Mutating an antibody Fv against a tobacco eIF3 subunit B domain

The site posed a problem of mixed chemistry. Across its helices and loops, leucine, valine, isoleucine and tyrosine lay among lysines, an arginine and acidic residues, so a binder had to cover nonpolar surface while accommodating the charges beside it. The target was the RRM domain of eukaryotic translation initiation factor 3 subunit B from Nicotiana tabacum. All structures and changes in binding were computed, and none was measured.

Target sequence: NILVVDNLPVVPKEKFEKLEGVVRKIYSQLGVIKEDGLWMPVDPETHKTLGYCFIEYNTPQEAELSKEKTHGYKLDRSHIFAVNMFDD

Starting Fv: VH: EVQLVESGGGLVQPGGSLRLSCAASGFTFSSYLMSWVRQAPGKGPEWVANIYSDGSITHYVDSVKGRFTISRDNAKNSLYLQMNSLRAEDTAVYYCARAGELQRPLDYWGQGTLVTVSS VL: DIQMTQSPSSLSASVGDRVTVTCRASEFIYETLNWYQQKPGKAPKVLIYAADKLQSGVPSRFSGSGSGTDFTLTISSLQPEDFATYYCQQVLLFPSTFGQGTKLEIK

Folding the sequences together gives this model.
């Protein structure tokens, strides 16, 4: 029930909250994200995001639906979401 | 070739109910996200509600939540809007519109059906 | 909700003029912005999607630009059939929202 959302913008520390907030809003419209269920890794040296994030939903059904509805979504000309299930 | 035909509009008193229908043809209805968009006289369009291709998710503008219900019957190529507790501000032409799930431009619209809410 | 503000509300122009219409979003919407044309008594018709992509069948005199919060629709040489009202629409988040419109009138 974890998604990997790839091809996100790579942003510096100053823009992290804005990007995370937008991604959270988009994916919250498709299911209930677990407490602390969205995390967006950053490069420890540059503090820039790495262009992907993980989203854990309460149920696998929500995760699969979100993959189906958002894979290929074009945010802008440079960023087309690539969404896959993260299997544990 | 793509056609969307709305019906069910009319004059209704405040507090009343009305059910709108939209008959779709010329495309694979079950593959598309569908929306209702309304336009009050002299105003711009207002998106009202949408429903995903398989009926799995719906969204509503806040002003109609709890009063309007969007639904679809893919076997009948039909989209519906059940409108309850109607108010004067719901007076508008209501359009049925087709959108792709990913890019969501409303690429085909019906001609609309007029709903008038007046005492 | 994301508010969309268009300017101007109306303008008058002559055939052959270059016309620009602007749309501002209250939040950053990247390029998730569509433009529609509506003539009296008709449903709106999409012109531009994804901020700058021309819909099939739309004349090349129409173009869109912008990203983030500020967007522009341009008609490079106004034709008599372009007399209409123009609307922008954000599609980043539901509820999807339209601008209030720009009415283009012929002088």

HC and LC denote the binder's heavy and light chains, and numbering runs sequentially along each chain shown. Each mutant was compared with the parent sequence, meaning the best design up to that point.

The first mutation was LC E31S, in CDR-L1. The glutamate had formed a salt bridge with target R77 and a hydrogen bond to its backbone, while also resting against D76 and pairing backbone to backbone with L75. Predicted affinity was about level, and the parent sequence stayed. Serine lost the R77 interactions but kept those with L75 and D76, and LC K53 no longer sat near the like charge of target K74. The salt bridge appeared dispensable, or its loss was offset by that relief.

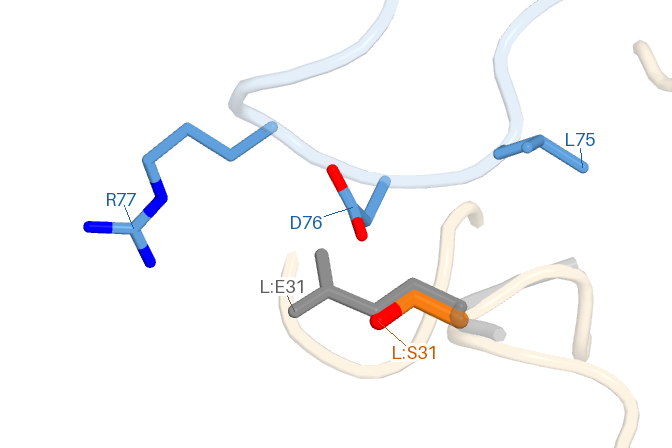
LC E31S beside target L75, D76 and R77, with the old side chain gray, the new one orange and target residues blue. Here and below, any dashes link polar atoms that lie close in one sampled model; the text goes by what most predictions agree on, which may be fewer bonds.

LC L92V shortened a CDR-L3 leucine that had packed against target V22. The model expected binding to fall, and the mutation was dropped. Valine touched target I26 instead. It was just as nonpolar in character, so the likely problem was shape, with the shorter side chain no longer reaching V22.

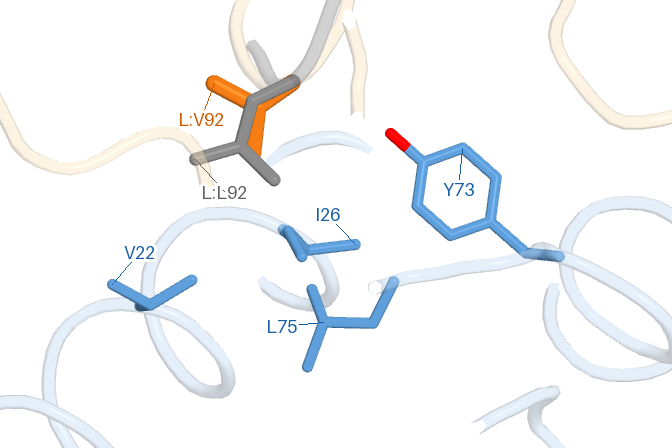
LC L92V with target V22, I26, Y73 and L75.

The next mutant combined LC D52N and LC F94I. D52, in CDR-L2, had formed a salt bridge with target R77, while F94, in CDR-L3, had lain against target Q29 and hydrogen-bonded to it through the backbone. Together they left predicted affinity about the same, and neither was kept. Asparagine only grazed R77, isoleucine preserved both Q29 interactions, and LC L93 lost touch with target I26. A second salt bridge to R77 thus seemed expendable, although the two mutations could have masked each other.

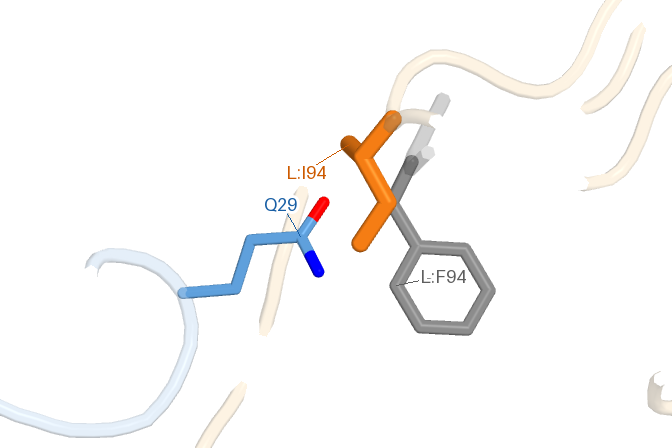
LC F94I next to target Q29.

HC L102F enlarged a CDR-H3 leucine that had rested on target G72 and Y73. The computed affinity roughly equalled that of the parent sequence, which was retained. Phenylalanine lay against target K69 and T70 instead, apparently trading one patch of surface for another of similar worth.

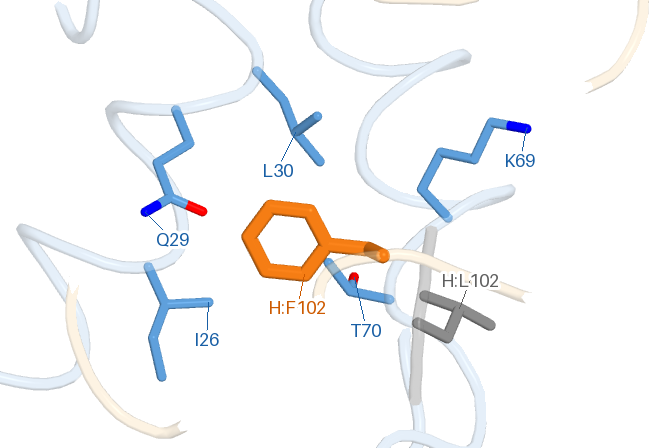
HC L102F with target I26, Q29, L30, K69 and T70, the old binder laid onto the new pose.

HC E101G removed the CDR-H3 side chain that had formed a salt bridge with target K69. In the model, the binder became no more or less sticky toward the target, and the parent sequence stood. Glycine made no lasting contact. Ion pairs on a surface often gain little over hydration of the separate charges, which may have been the case here.

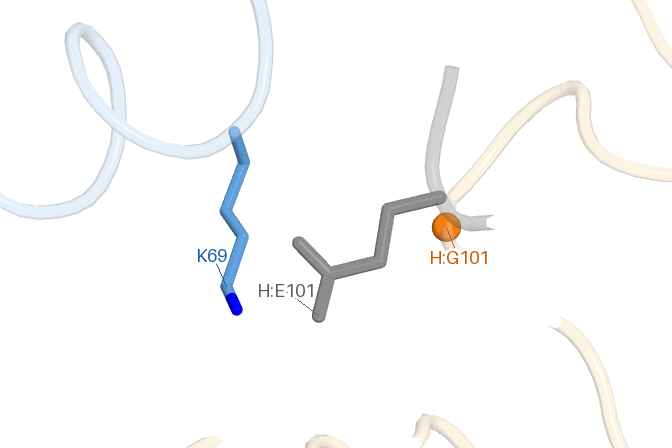
HC E101G near target K69.

HC R104L and LC D52Y were then made together. R104, in CDR-H3, had had no consistent target contact, and D52 had been paired with target R77. The result was a predicted gain in affinity, and this mutant became the parent sequence. HC L104 also stayed clear of the target, while LC Y52 packed against R77. An aromatic ring can lie favorably along an arginine, and removing HC R104 might have eased repulsion from this lysine-rich site or altered the loop. Neither mutation was tested alone, so the credit could not be divided.

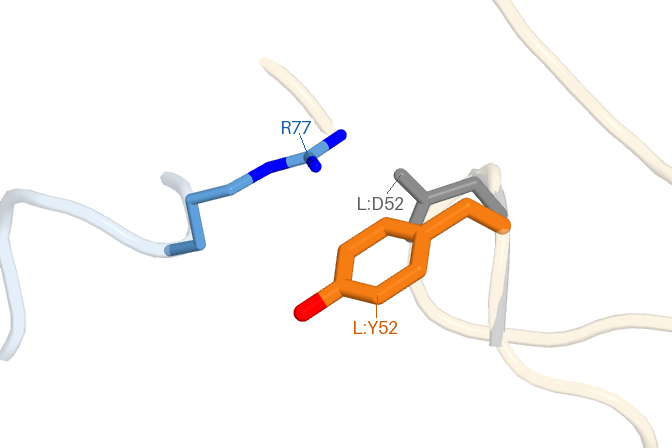
LC D52Y against target R77.

HC Y52T replaced the heavy chain's own tyrosine 52, in CDR-H2, which had packed on target K69. Binding was expected to fall, and the mutation was set aside. Threonine merely brushed target Q29 and L30. HC I57 also lost target L65, and the hydrogen bonds from HC H59 to target Q29 and from LC L92 to target Y73 disappeared. Such scattered losses suggested that the large ring helped to seat the whole Fv.

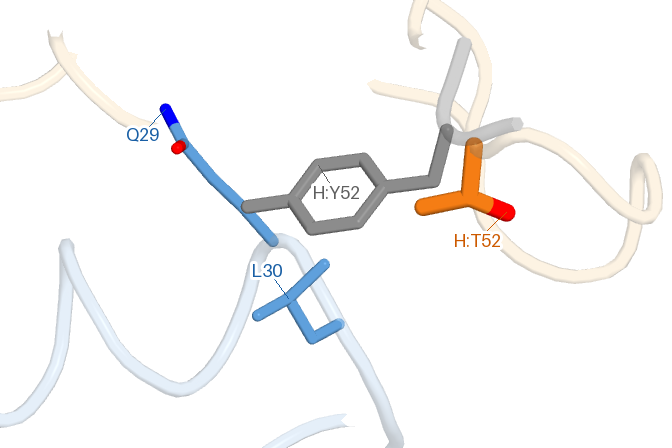
HC Y52T with target Q29 and L30, the old binder laid onto the new pose.

LC L93V trimmed a CDR-L3 leucine that had lain against target K25 and I26. It improved the predicted affinity and was carried into the parent sequence. Valine kept those contacts and added target Q29. Elsewhere, LC E27 gained a salt bridge with target K25, and LC Y52 a hydrogen bond to target K74. The more compact side chain probably let the light chain settle more snugly against the helix.

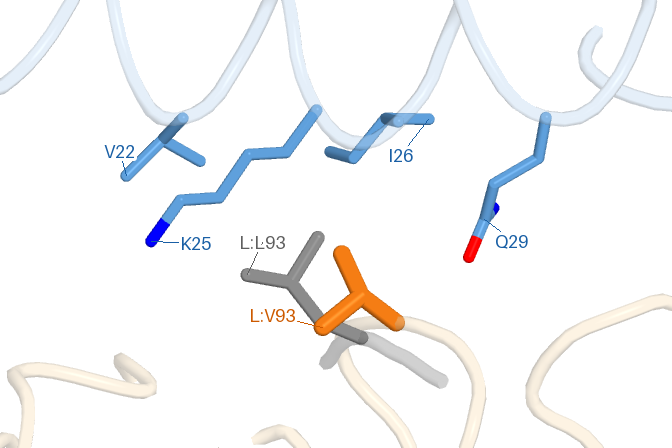
LC L93V with target V22, K25, I26 and Q29.

LC T32Q lengthened a CDR-L1 residue that had packed on target L75. Its modelled affinity trailed far behind that of the parent sequence, and it was discarded. Glutamine touched target Y73 and hydrogen-bonded to the backbone of K74 and L75, and LC E31 gained packing on target R77, but LC V93 lost target I26 and Q29. The longer side chain may have propped the light chain away from the helix, at a cost the new hydrogen bonds did not repay.

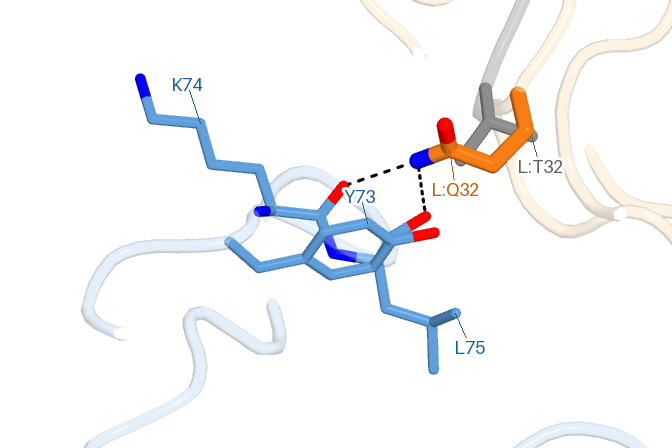
LC T32Q with target Y73, K74 and L75.

HC L102I changed the branching of a leucine that, in this parent sequence, had touched target L30. The binder was predicted to be about as sticky as before, so leucine stayed. Isoleucine rested on target Y73 instead. As with phenylalanine, the position seemed able to find alternative packing for different nonpolar shapes.

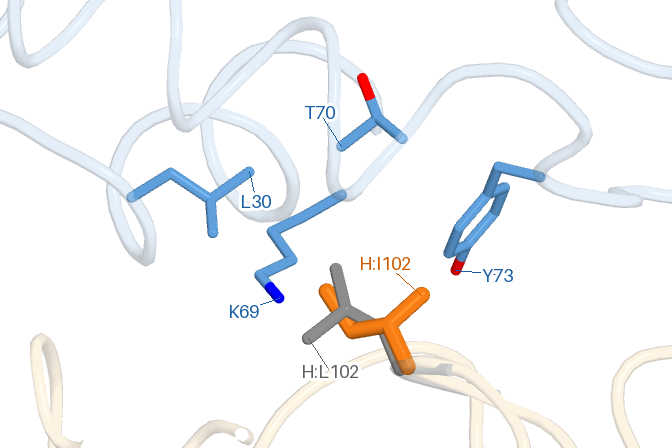
HC L102I with target L30, K69, T70 and Y73.

LC L92W put a bulky ring system in place of the leucine that had packed on target V22 and made a backbone hydrogen bond to Y73. The outcome was a large predicted loss of affinity, and the mutant was dropped. The model could not place the binder reliably, so no new contacts could be assigned. Taken with the valine result, this suggested a space closely matched to leucine.

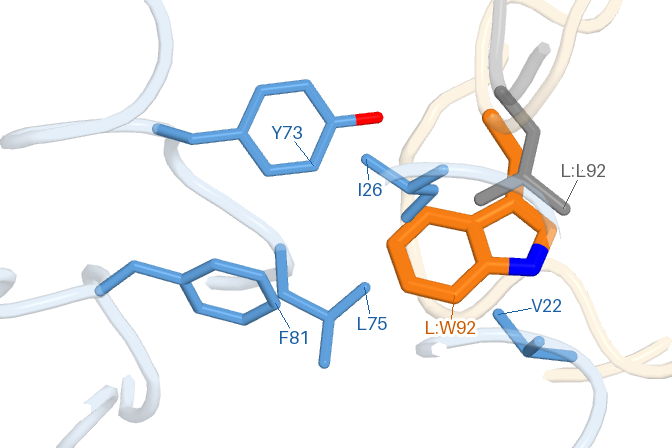
LC L92W with target V22, I26, Y73, L75 and F81.

LC L92K placed a charge at the same position, where leucine had met target V22 and Y73. The model expected binding to fall steeply, and leucine was again retained. Here too the binding geometry was uncertain. Burying an ammonium group against nonpolar surface is costly, so the position plausibly demanded both the shape and the hydrophobicity of leucine.

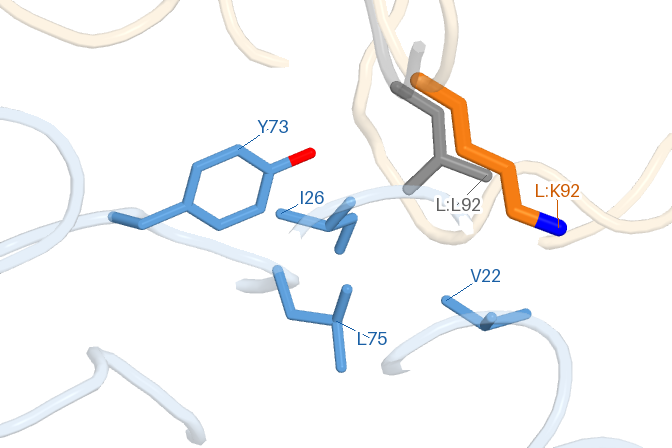
LC L92K with target V22, I26, Y73 and L75, the mutant laid onto the earlier design's pose.

LC Y30S removed a CDR-L1 ring that had spanned target V22 and L75. Predicted affinity was compromised, and the mutation was not kept. Serine still touched L75 and made hydrogen bonds to its backbone and to target D76, but the V22 contact went, as did the packing of LC F94 on target Q29. Polar bonds apparently could not replace the ring's coverage of nonpolar surface.

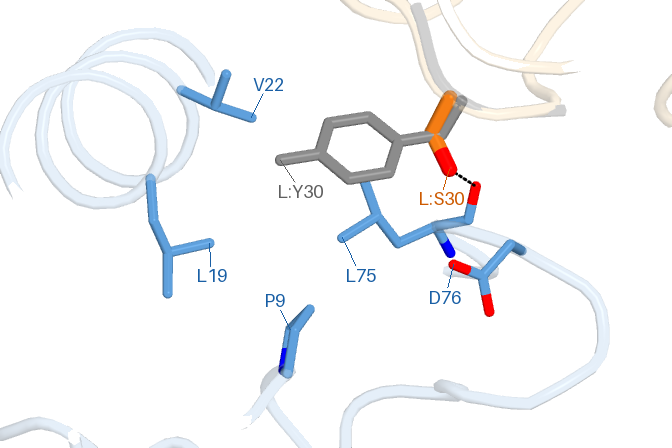
LC Y30S with target P9, L19, V22, L75 and D76.

HC Y52T and HC L102I were next combined. In this parent sequence the tyrosine had packed on target L30 and K69, and the leucine on L30. The pair's computed affinity trailed that of the parent sequence, which stood. Threonine scarcely reached K69, and isoleucine moved to target Y73. LC V93 lost target I26 and Q29, and LC Y52 lost its hydrogen bond to target K74. Given the single mutants, the missing HC tyrosine was the likelier cause.

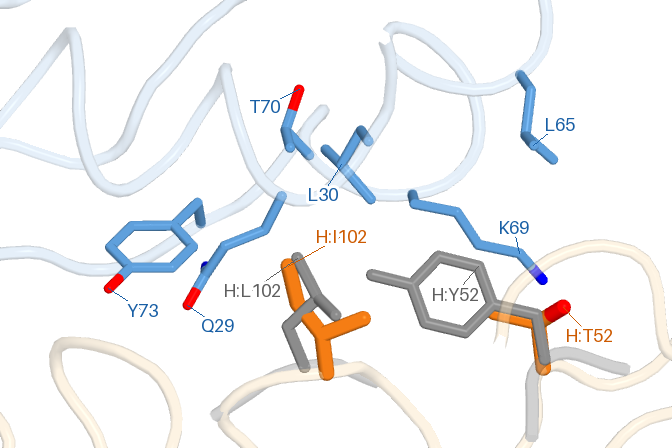
HC L102I and HC Y52T with target Q29, L30, L65, K69, T70 and Y73.

LC F94W enlarged the ring that had lain on target Q29, where the residue also made a backbone hydrogen bond. In the model it rendered the binder stickier toward the target, and it joined the parent sequence. Tryptophan kept the same Q29 interactions, so its own contacts did not explain the gain. In CDR-H2, HC S56 now touched target L65, and HC D54 formed a salt bridge with target K69, though close to the like charge of E68. The broader ring may have adjusted how the heavy chain met the target.

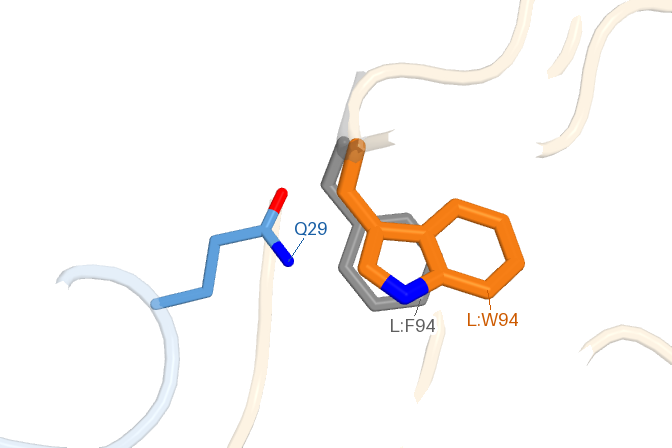
LC F94W against target Q29.

LC Y30R exchanged the tyrosine lying over target V22 and L75 for a long cationic side chain. A large loss of affinity was predicted, and tyrosine stayed. No dependable bound arrangement emerged, leaving the contacts unknown. Like serine, arginine lacked an aromatic ring for this nonpolar patch, and its charge may have added a further penalty.

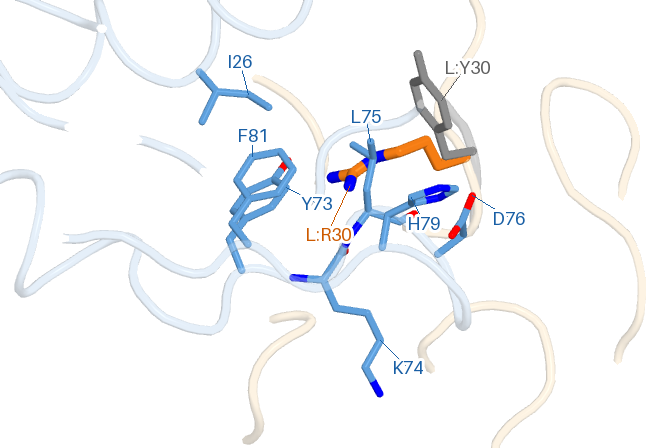
LC Y30R with target I26, Y73, K74, L75, D76, H79 and F81, the mutant laid onto the earlier design's pose.

HC E101D shortened the glutamate that had packed against target K69 and formed a salt bridge with it. The model expected binding to fall, and the mutation was dropped. Aspartate made no persistent contact. HC D54 moved away from target K69 and E68, and HC L102 from T70, while HC Q103 gained packing on K74. Because glycine had been tolerated, albeit in an earlier parent sequence, losing the E101 salt bridge was not a sufficient explanation. The wider shift of the heavy-chain loops may have mattered more.

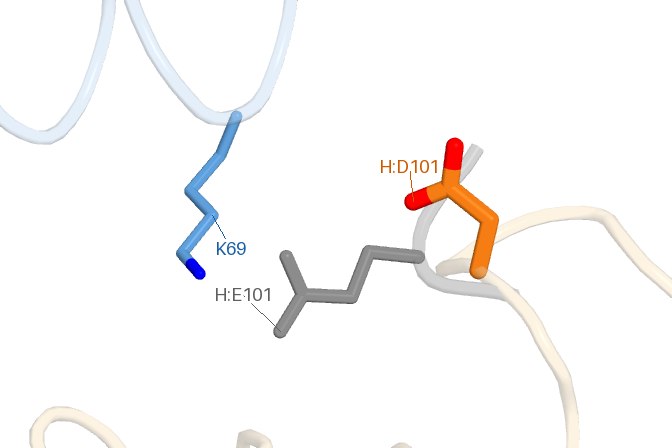
HC E101D near target K69.

The best design overall carried HC R104L, LC D52Y, LC L93V and LC F94W. Its predicted binding was far better than that of the starting Fv, and its interface was modelled with confidence.

Final Fv: VH: EVQLVESGGGLVQPGGSLRLSCAASGFTFSSYLMSWVRQAPGKGPEWVANIYSDGSITHYVDSVKGRFTISRDNAKNSLYLQMNSLRAEDTAVYYCARAGELQLPLDYWGQGTLVTVSS VL: DIQMTQSPSSLSASVGDRVTVTCRASEFIYETLNWYQQKPGKAPKVLIYAAYKLQSGVPSRFSGSGSGTDFTLTISSLQPEDFATYYCQQVLVWPSTFGQGTKLEIK

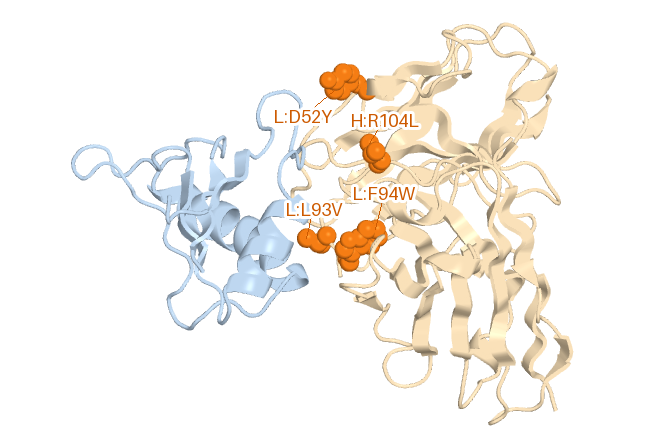
The whole final complex, with the target pale blue, the binder pale orange and side chains that differ from the start as orange spheres.

The predictions favored a binder that covered target V22 and L75 with well-fitted side chains: tyrosine at LC 30, leucine at LC 92, and threonine over the longer glutamine at LC 32. Along target K25, I26 and Q29, they preferred a compact valine at LC 93 beside a broad tryptophan at LC 94. Target L30 and K69 called for the large ring of HC Y52, whereas HC 102 accepted leucine, isoleucine or phenylalanine. Tyrosine at LC 52, against target R77, was favored in combination with leucine at HC 104.

Despite the site's many charges, individual salt bridges to target R77 and K69 often seemed replaceable, although glutamate was preferred to aspartate at HC 101. The changes to avoid, on these predictions, were positive charge at LC 30 or LC 92, a smaller or bulkier residue at LC 92, a small polar residue in place of LC Y30 or HC Y52, and extra hydrogen bonds gained at the expense of nonpolar packing.